# Reading a minibinder interface with HexR

The target is HexR, a DNA-binding transcriptional regulator from Enterobacteriaceae; the sequence shown may be only one domain. The site is mostly helical, with adjoining loops, and the minibinder faces it mainly with helices 1 and 3.

Target sequence: MNMLEKVQSQLEHLSKSERKVADVILAAPGRSIHLSIAMLAQEAKVSEPTVNRFCRSMNTRGFPDFKLHLAQSLANGTHMLIAMWMKMTALRPIQEKSSNPPWPVSTMFASRWINRPSTAR

Starting binder: SARRRYYNLAVRLFMTLLRLLFGGPNNSRRDIREARRLLLQIRRVIRRTRSRRLRARMIDVMRQFKEAVESIARSNPGNPEVQELLRIMRQIV

Here is the predicted structure of the unmutated complex.
Amino acid sequence: MNMLEKVQSQLEHLSKSERKVADVILAAPGRSIHLSIAMLAQEAKVSEPTVNRFCRSMNTRGFPDFKLHLAQSLANGTHMLIAMWMKMTALRPIQEKSSNPPWPVSTMFASRWINRPSTAR
Amino acid sequence: SARRRYYNLAVRLFMTLLRLLFGGPNNSRRDIREARRLLLQIRRVIRRTRSRRLRARMIDVMRQFKEAVESIARSNPGNPEVQELLRIMRQIV
Repeated sequence: MNMLEKVQSQLEHLSKSERKVADVILAAPGRSIHLSIAMLAQEAKVSEPTVNRFCRSMNTRGFPDFKLHLAQSLANGTHMLIAMWMKMTALRPIQEKSSNPPWPVSTMFASRWINRPSTAR
Repeated sequence: SARRRYYNLAVRLFMTLLRLLFGGPNNSRRDIREARRLLLQIRRVIRRTRSRRLRARMIDVMRQFKEAVESIARSNPGNPEVQELLRIMRQIV
């Protein structure tokens, strides 16, 4: 079970404050991997200790550890989507009038789940 | 044609599963029902496709989509509508 699946599956077991953290993460997981603990706490309207308790409820050692697991979940999800798209388009009819998918391939890389990690400066 | 109808349904299913995997909780129930409707139509197209080679290719694509449905099920434990998606997918693959 990857971290995104775990967060979603555990929503009903979290405290009210921890659920606020989970809600921010689930609304924009790709953006969330770029947040500091302070920024996430501010967005969720909770304290930083609450963010740390949330991370421990997800069986991680703290927010940096949680972010690593979240990033891995997003990378695995990206690979799955690419594989689905490639398999599907191999079956595309040769004479289809609309030969393009309704989205550009780059949309998968620009989705709110799939962002470049921020550089520490 | 069966190939064209299948492809159009598969594209719509892909977009629906994309929203379920990446869209968060806001549209889940509507998208789960849409995925169910699309899977039922895809199952029908596959069952009516007489070319064994084309049908095998259709099933192979759905085998890849099954991984996404399984991920959605892990995110939504105990949800009967999601369990129905898995049931239909197992009938296809």

All structures and binding outcomes here are computed rather than measured. Each trial edits the incumbent, the best design so far, and is compared with it.

## Trial 1: Y7E

Binder Tyr7, in helix 1, lies against target Met88, Arg92, Pro93 and Glu96. What does glutamate do here?

Prediction: Y7E is expected to reduce affinity sharply and is dropped. No reliable pose emerges. Glutamate probably sacrifices the ring's broad packing while bringing a like charge near Glu96.

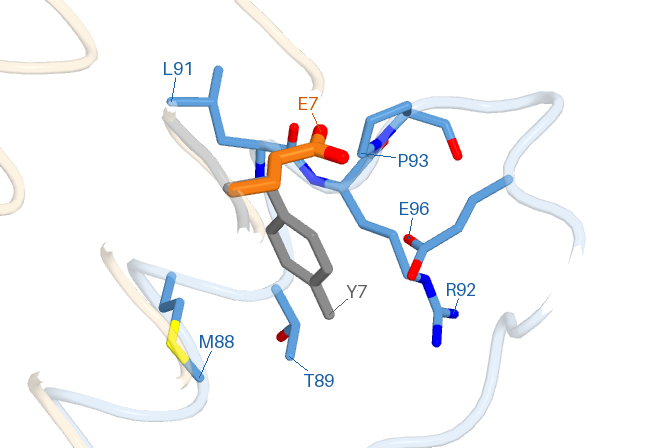
Y7E overlaid on the earlier pose near target Met88, Pro93 and Glu96, with the old side chain gray, the new orange and the target blue. Each close-up shows one of several predicted models, with close polar atoms joined by dashes; only those that persist from model to model count as bonds in the text.

## Trial 2: L18Y/F22V

In binder helix 1, Leu18 touches target Leu81, while Phe22 meets Gly77, Leu81 and Trp113. What if the first grows and the second shrinks?

Prediction: The pair is predicted to diminish binding, so the incumbent stays. The variant's placement is uncertain; crowding at 18 or lost packing at 22 could be responsible.

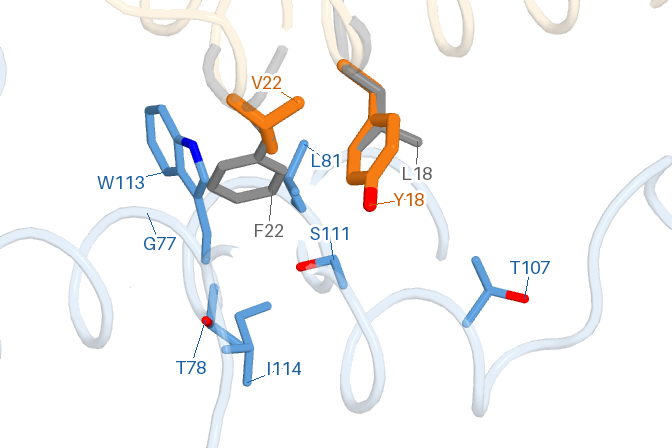
L18Y/F22V on the earlier pose, near target Gly77, Leu81 and Trp113.

## Trial 3: S75T

Binder Ser75, in helix 3, rests against target Gln8. How does threonine compare?

Prediction: Predicted affinity falls, and serine stays. There is no dependable pose, but the branched side chain may suit this helical position poorly.

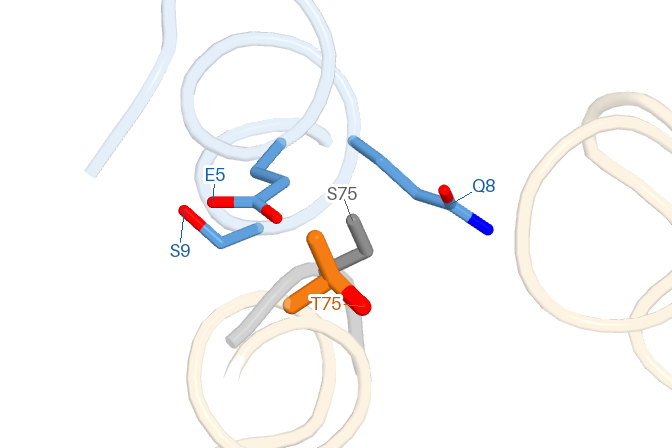
S75T beside target Glu5, Gln8 and Ser9.

## Trial 4: Y7L/V11A

Binder Tyr7 covers the target patch around Pro93, and Val11, a turn along, touches target Met88 and Pro102. What do smaller nonpolar residues do?

Prediction: This variant is expected to be a far weaker binder and is set aside. Its contacts are unresolved. Reduced packing is plausible, though the two effects cannot be separated.

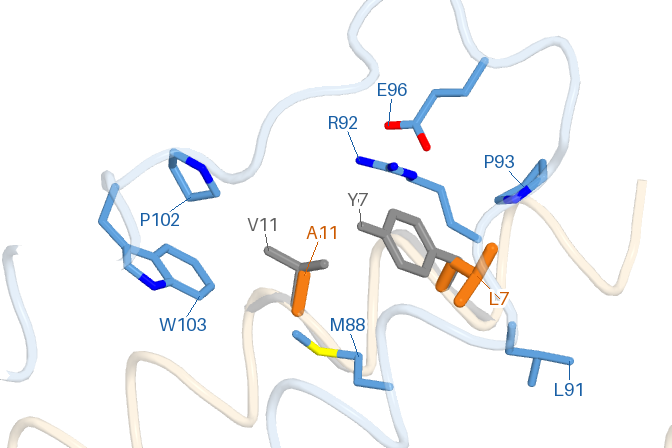
Y7L/V11A on the earlier pose, facing target Met88, Pro93 and Pro102.

## Trial 5: S71R

Binder Ser71, in helix 3, hydrogen-bonds to target Glu5. What happens with arginine?

Prediction: S71R is predicted to be deleterious and is not kept. Despite the complementary charge, the model finds no convincing pose. A short side chain may fit better here.

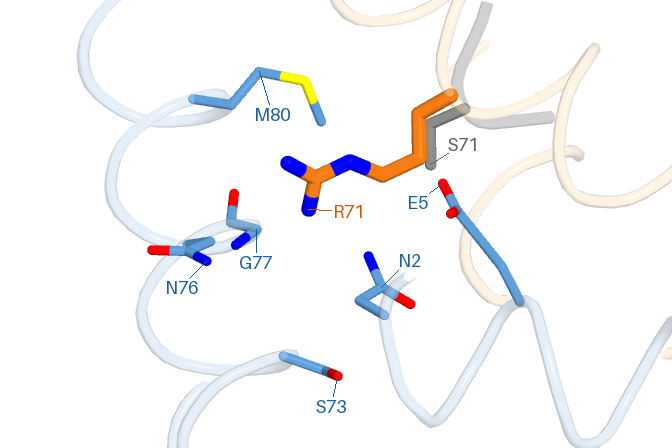
S71R near target Glu5, Asn76 and Met80.

## Trial 6: F22A

Binder Phe22 sits against target Gly77, Leu81 and Trp113, and its backbone hydrogen-bonds to Arg112 and Trp113. What follows from removing its ring?

Prediction: Alanine is expected to reduce affinity, so Phe22 remains. The new arrangement is unclear, but a methyl group probably leaves this nonpolar patch underfilled.

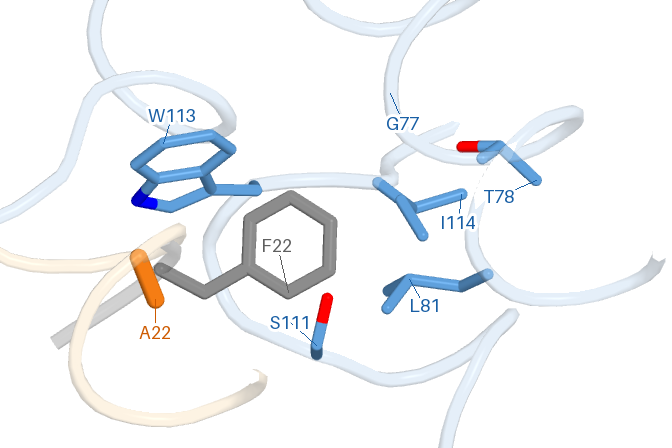
F22A on the earlier pose, beside target Gly77, Leu81 and Trp113.

## Trial 7: N8E/F22I/V61D

In binder helix 1, Asn8 grazes target Glu96 and Phe22 covers the Leu81 patch. Binder Val61, in helix 3, contacts target Lys87, Met88 and Leu91. How do two acids and an isoleucine fare?

Prediction: Predicted affinity falls steeply, and the edits are discarded. No clear pose forms. Burying aspartate among nonpolar residues could be costly, as could losing the ring.

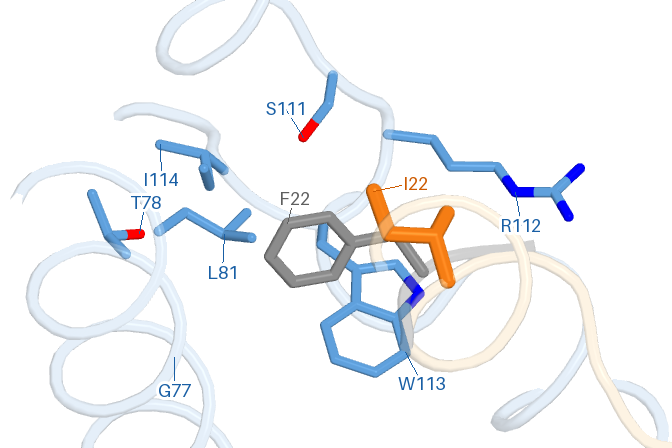
F22I on the earlier pose, near target Leu81, Trp113 and Ile114.

## Trial 8: L21I/D60A/E67L

Binder Leu21, in helix 1, touches target Met80. In helix 3, binder Asp60 forms a salt bridge with target Lys87, and binder Glu67 brushes Met80. What comes of reshaping the leucine and removing both charges?

Prediction: The set is predicted to diminish binding greatly, leaving the incumbent in place. Without a trustworthy pose, the missing salt bridge is just one possible cause.

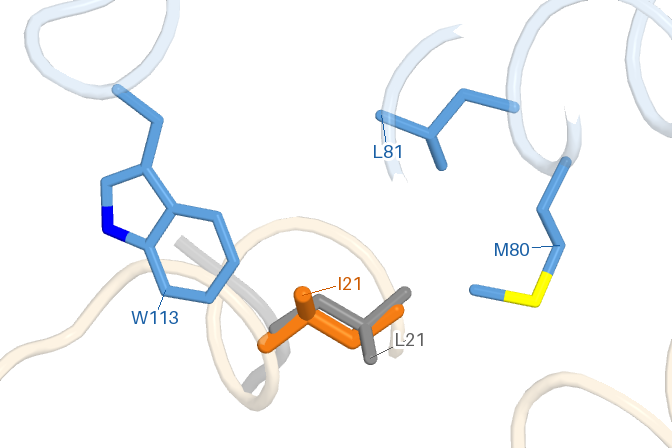
L21I on the earlier pose, by target Met80, Leu81 and Trp113.

## Trial 9: R4L/S71N

Binder Arg4, early in helix 1, leans on target Pro93, while binder Ser71 hydrogen-bonds to target Glu5. What do leucine and asparagine change?

Prediction: A weaker binder is expected, and neither edit is retained. The geometry is uncertain; asparagine may miss serine's hydrogen bond, or leucine may pack differently.

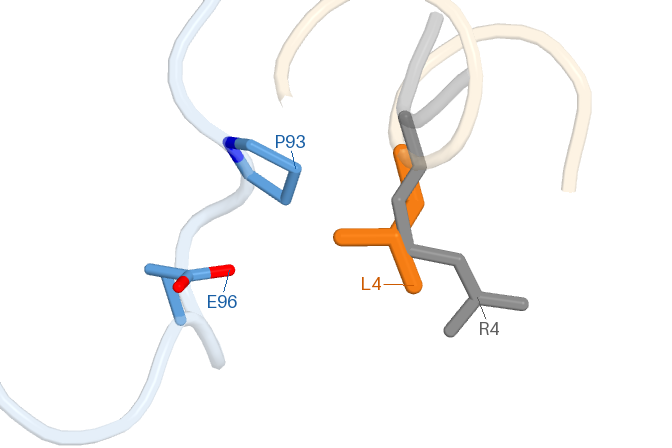
R4L next to target Pro93 and Glu96.

## Trial 10: F14L/F65Y/P77A

Binder Phe14, in helix 1, nestles among target Leu81, Met84, Trp85, Met88 and Trp103. Binder Phe65, in helix 3, shares those methionines, and the binder's loop residue Pro77 touches target Ser9. What if all three change?

Prediction: The combination is predicted to be strongly deleterious and is dropped. It cannot be placed reliably. Losing Phe14's extensive packing is a plausible cause, but is not tested alone.

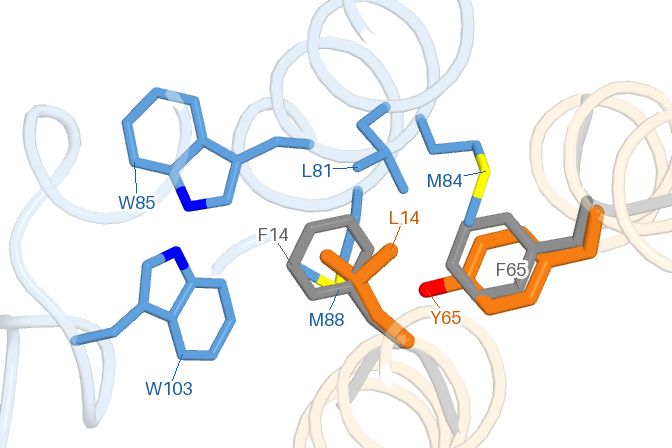
F14L/F65Y on the earlier pose, among target Met84, Trp85 and Met88.

## Trial 11: V11K

Binder Val11 contacts target Met88 and Pro102. How does a long, positively charged side chain compare?

Prediction: V11K is predicted to boost binding and joins the incumbent. Lys11 still touches Met88 and forms a salt bridge with target Glu96, suggesting that its stem packs while its tip pairs charges. Elsewhere, binder Phe14 gains target Pro102, binder Phe22 gains target Leu4, and binder Met15 loses target Trp103.

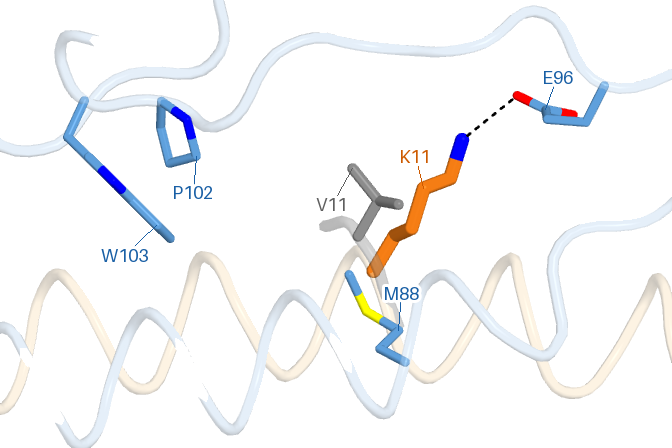
V11K with target Met88, Glu96 and Pro102.

## Trial 12: Y7D/A68I

Binder Tyr7 still spans target Met88, Arg92, Pro93 and Glu96. Binder Ala68, in helix 3, meets target Met80 and Met84. What do aspartate and isoleucine bring?

Prediction: They are expected to reduce affinity severely and are not adopted. No settled pose results. Losing tyrosine may matter as in trial 1, and isoleucine may crowd the methionines.

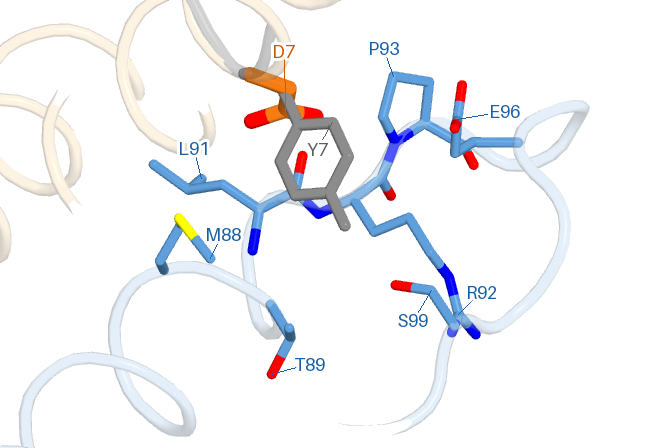
Y7D on the earlier pose, near target Met88, Pro93 and Glu96.

## Trial 13: R3L/V61I/N76L

Binder Arg3, in helix 1, hydrogen-bonds to the backbone of target Leu91. Binder Val61 touches target Lys87, Met88 and Leu91, while Asn76, in a binder loop, has no consistent partner. How do these nonpolar replacements fare?

Prediction: Predicted affinity falls sharply, so the incumbent stands. New contacts cannot be assigned. Leucine cannot make arginine's side-chain hydrogen bonds, which may contribute.

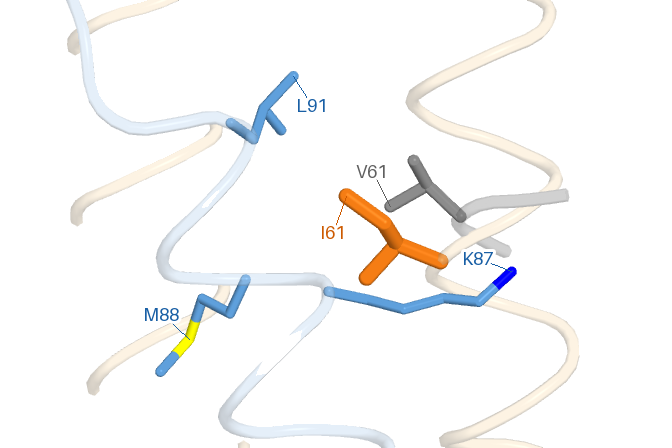
V61I against target Lys87, Met88 and Leu91.

## Trial 14: F22A

Binder Phe22 now touches target Leu4, Gly77, Leu81 and Ile114. What does alanine do with Lys11 present?

Prediction: A much weaker binder is expected, and Phe22 stays. The pose is again indeterminate, but a loss in both backgrounds suggests that the ring's packing matters.

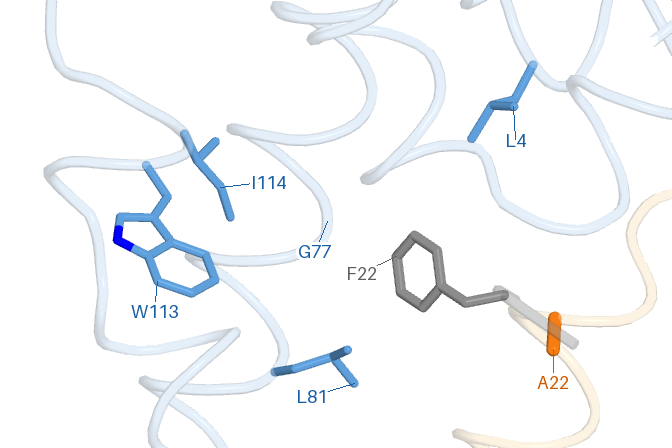
F22A amid target Leu4, Gly77, Leu81 and Ile114.

## Trial 15: M15G/F65Y

Binder Met15, in helix 1, touches target Pro102, and binder Phe65 lies on target Met84 and Met88. What if one loses its side chain and the other gains a hydroxyl?

Prediction: The pair is expected to enhance affinity, and both edits carry forward. Tyr65 keeps the methionine contacts, Gly15 has no stable partner, and binder Ala10 loses target Met88. These contacts do not explain the gain.

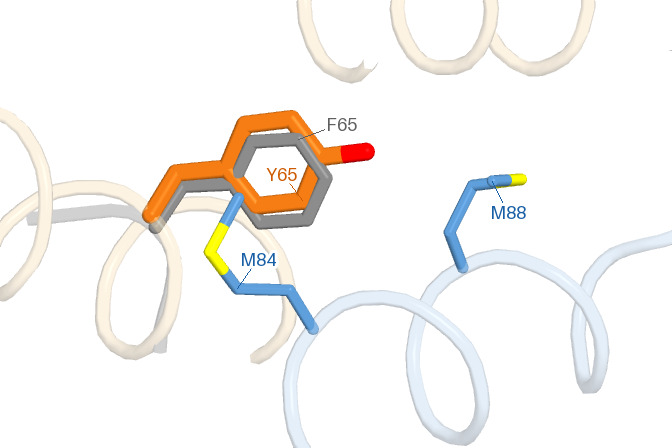
F65Y beside target Met84 and Met88.

## Trial 16: N8Y

Binder Asn8 makes no lasting target contact in the incumbent. What does tyrosine do there?

Prediction: N8Y is predicted to be neutral, and the incumbent is unchanged. Tyr8 rests against target Glu96 and hydrogen-bonds to it, perhaps merely replacing interactions with water.

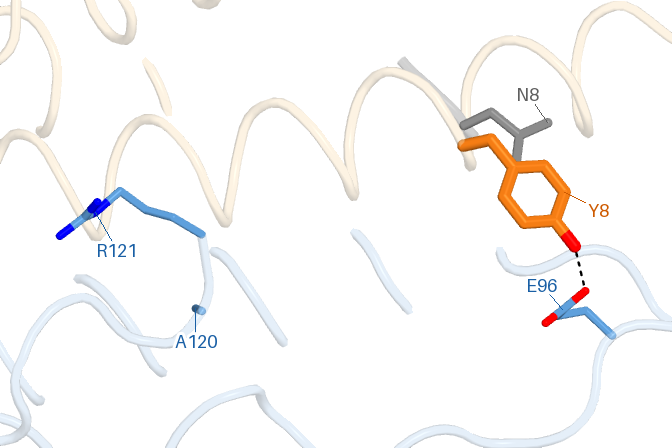
N8Y near target Glu96, Ala120 and Arg121.

## Trial 17: N8Y/G15M/L18A

Binder Asn8 and Gly15 lack regular partners, while Leu18 touches target Leu81 and Trp113. What comes of adding tyrosine, restoring methionine and trimming leucine?

Prediction: Predicted affinity rises, and all three edits are kept. Tyr8 hydrogen-bonds to target Glu96, Met15 regains target Pro102, and Ala18 only skims target Leu81 and Ile114. Binder Arg19 and Phe22 gain packing against Ile114, while binder Arg3 loses its packing against target Leu91. Alanine may give its neighbours room, but no edit can be credited alone.

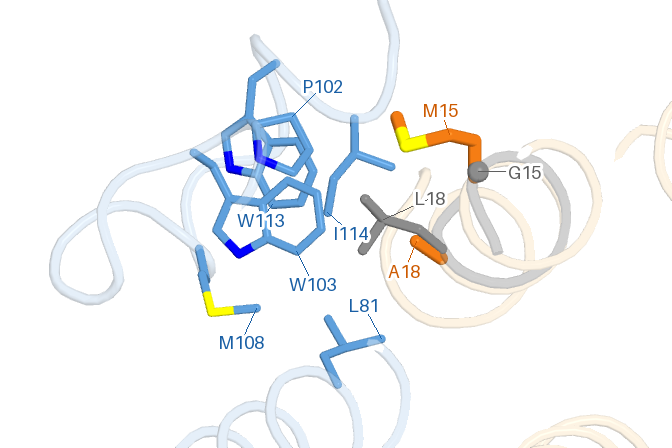
G15M/L18A near target Leu81, Pro102 and Ile114.

## The overall best design

The last incumbent carries N8Y/V11K/L18A/F65Y and is expected to be a far stronger binder than the start, with a confidently modelled interface.

Final binder: SARRRYYYLAKRLFMTLARLLFGGPNNSRRDIREARRLLLQIRRVIRRTRSRRLRARMIDVMRQYKEAVESIARSNPGNPEVQELLRIMRQIV

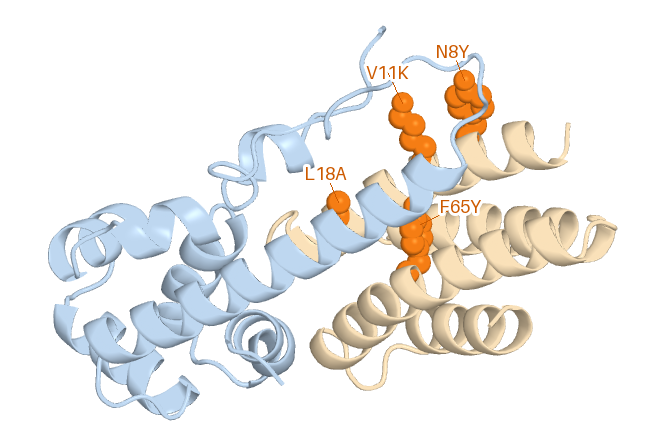
The final complex, with the target pale blue, the binder pale orange and side chains that differ from the start as orange spheres.

## What HexR wants from a binder

The predictions favor aromatic packing from binder helix 1. Single edits support Tyr7 against target Met88, Arg92 and Pro93, and Phe22 against the patch around target Leu81. Binder Phe14 and Val61 also appear central to the nonpolar interface, though they change only alongside other edits. Either phenylalanine or tyrosine at binder position 65 covers target Met84 and Met88, and position 18 can be small.

Around this core, the favored design pairs binder Asp60 with target Lys87, and binder Ser71 and Arg74 with target Glu5. Lysine is preferred to valine at binder position 11, although the final model shows Tyr8 hydrogen-bonding to target Glu96 and no longer shows the lysine's salt bridge.

The predictions argue against acids at binder position 7, smaller aliphatic residues at 22, larger replacements for Ser71 and Ser75 and, more tentatively, a charge at 61.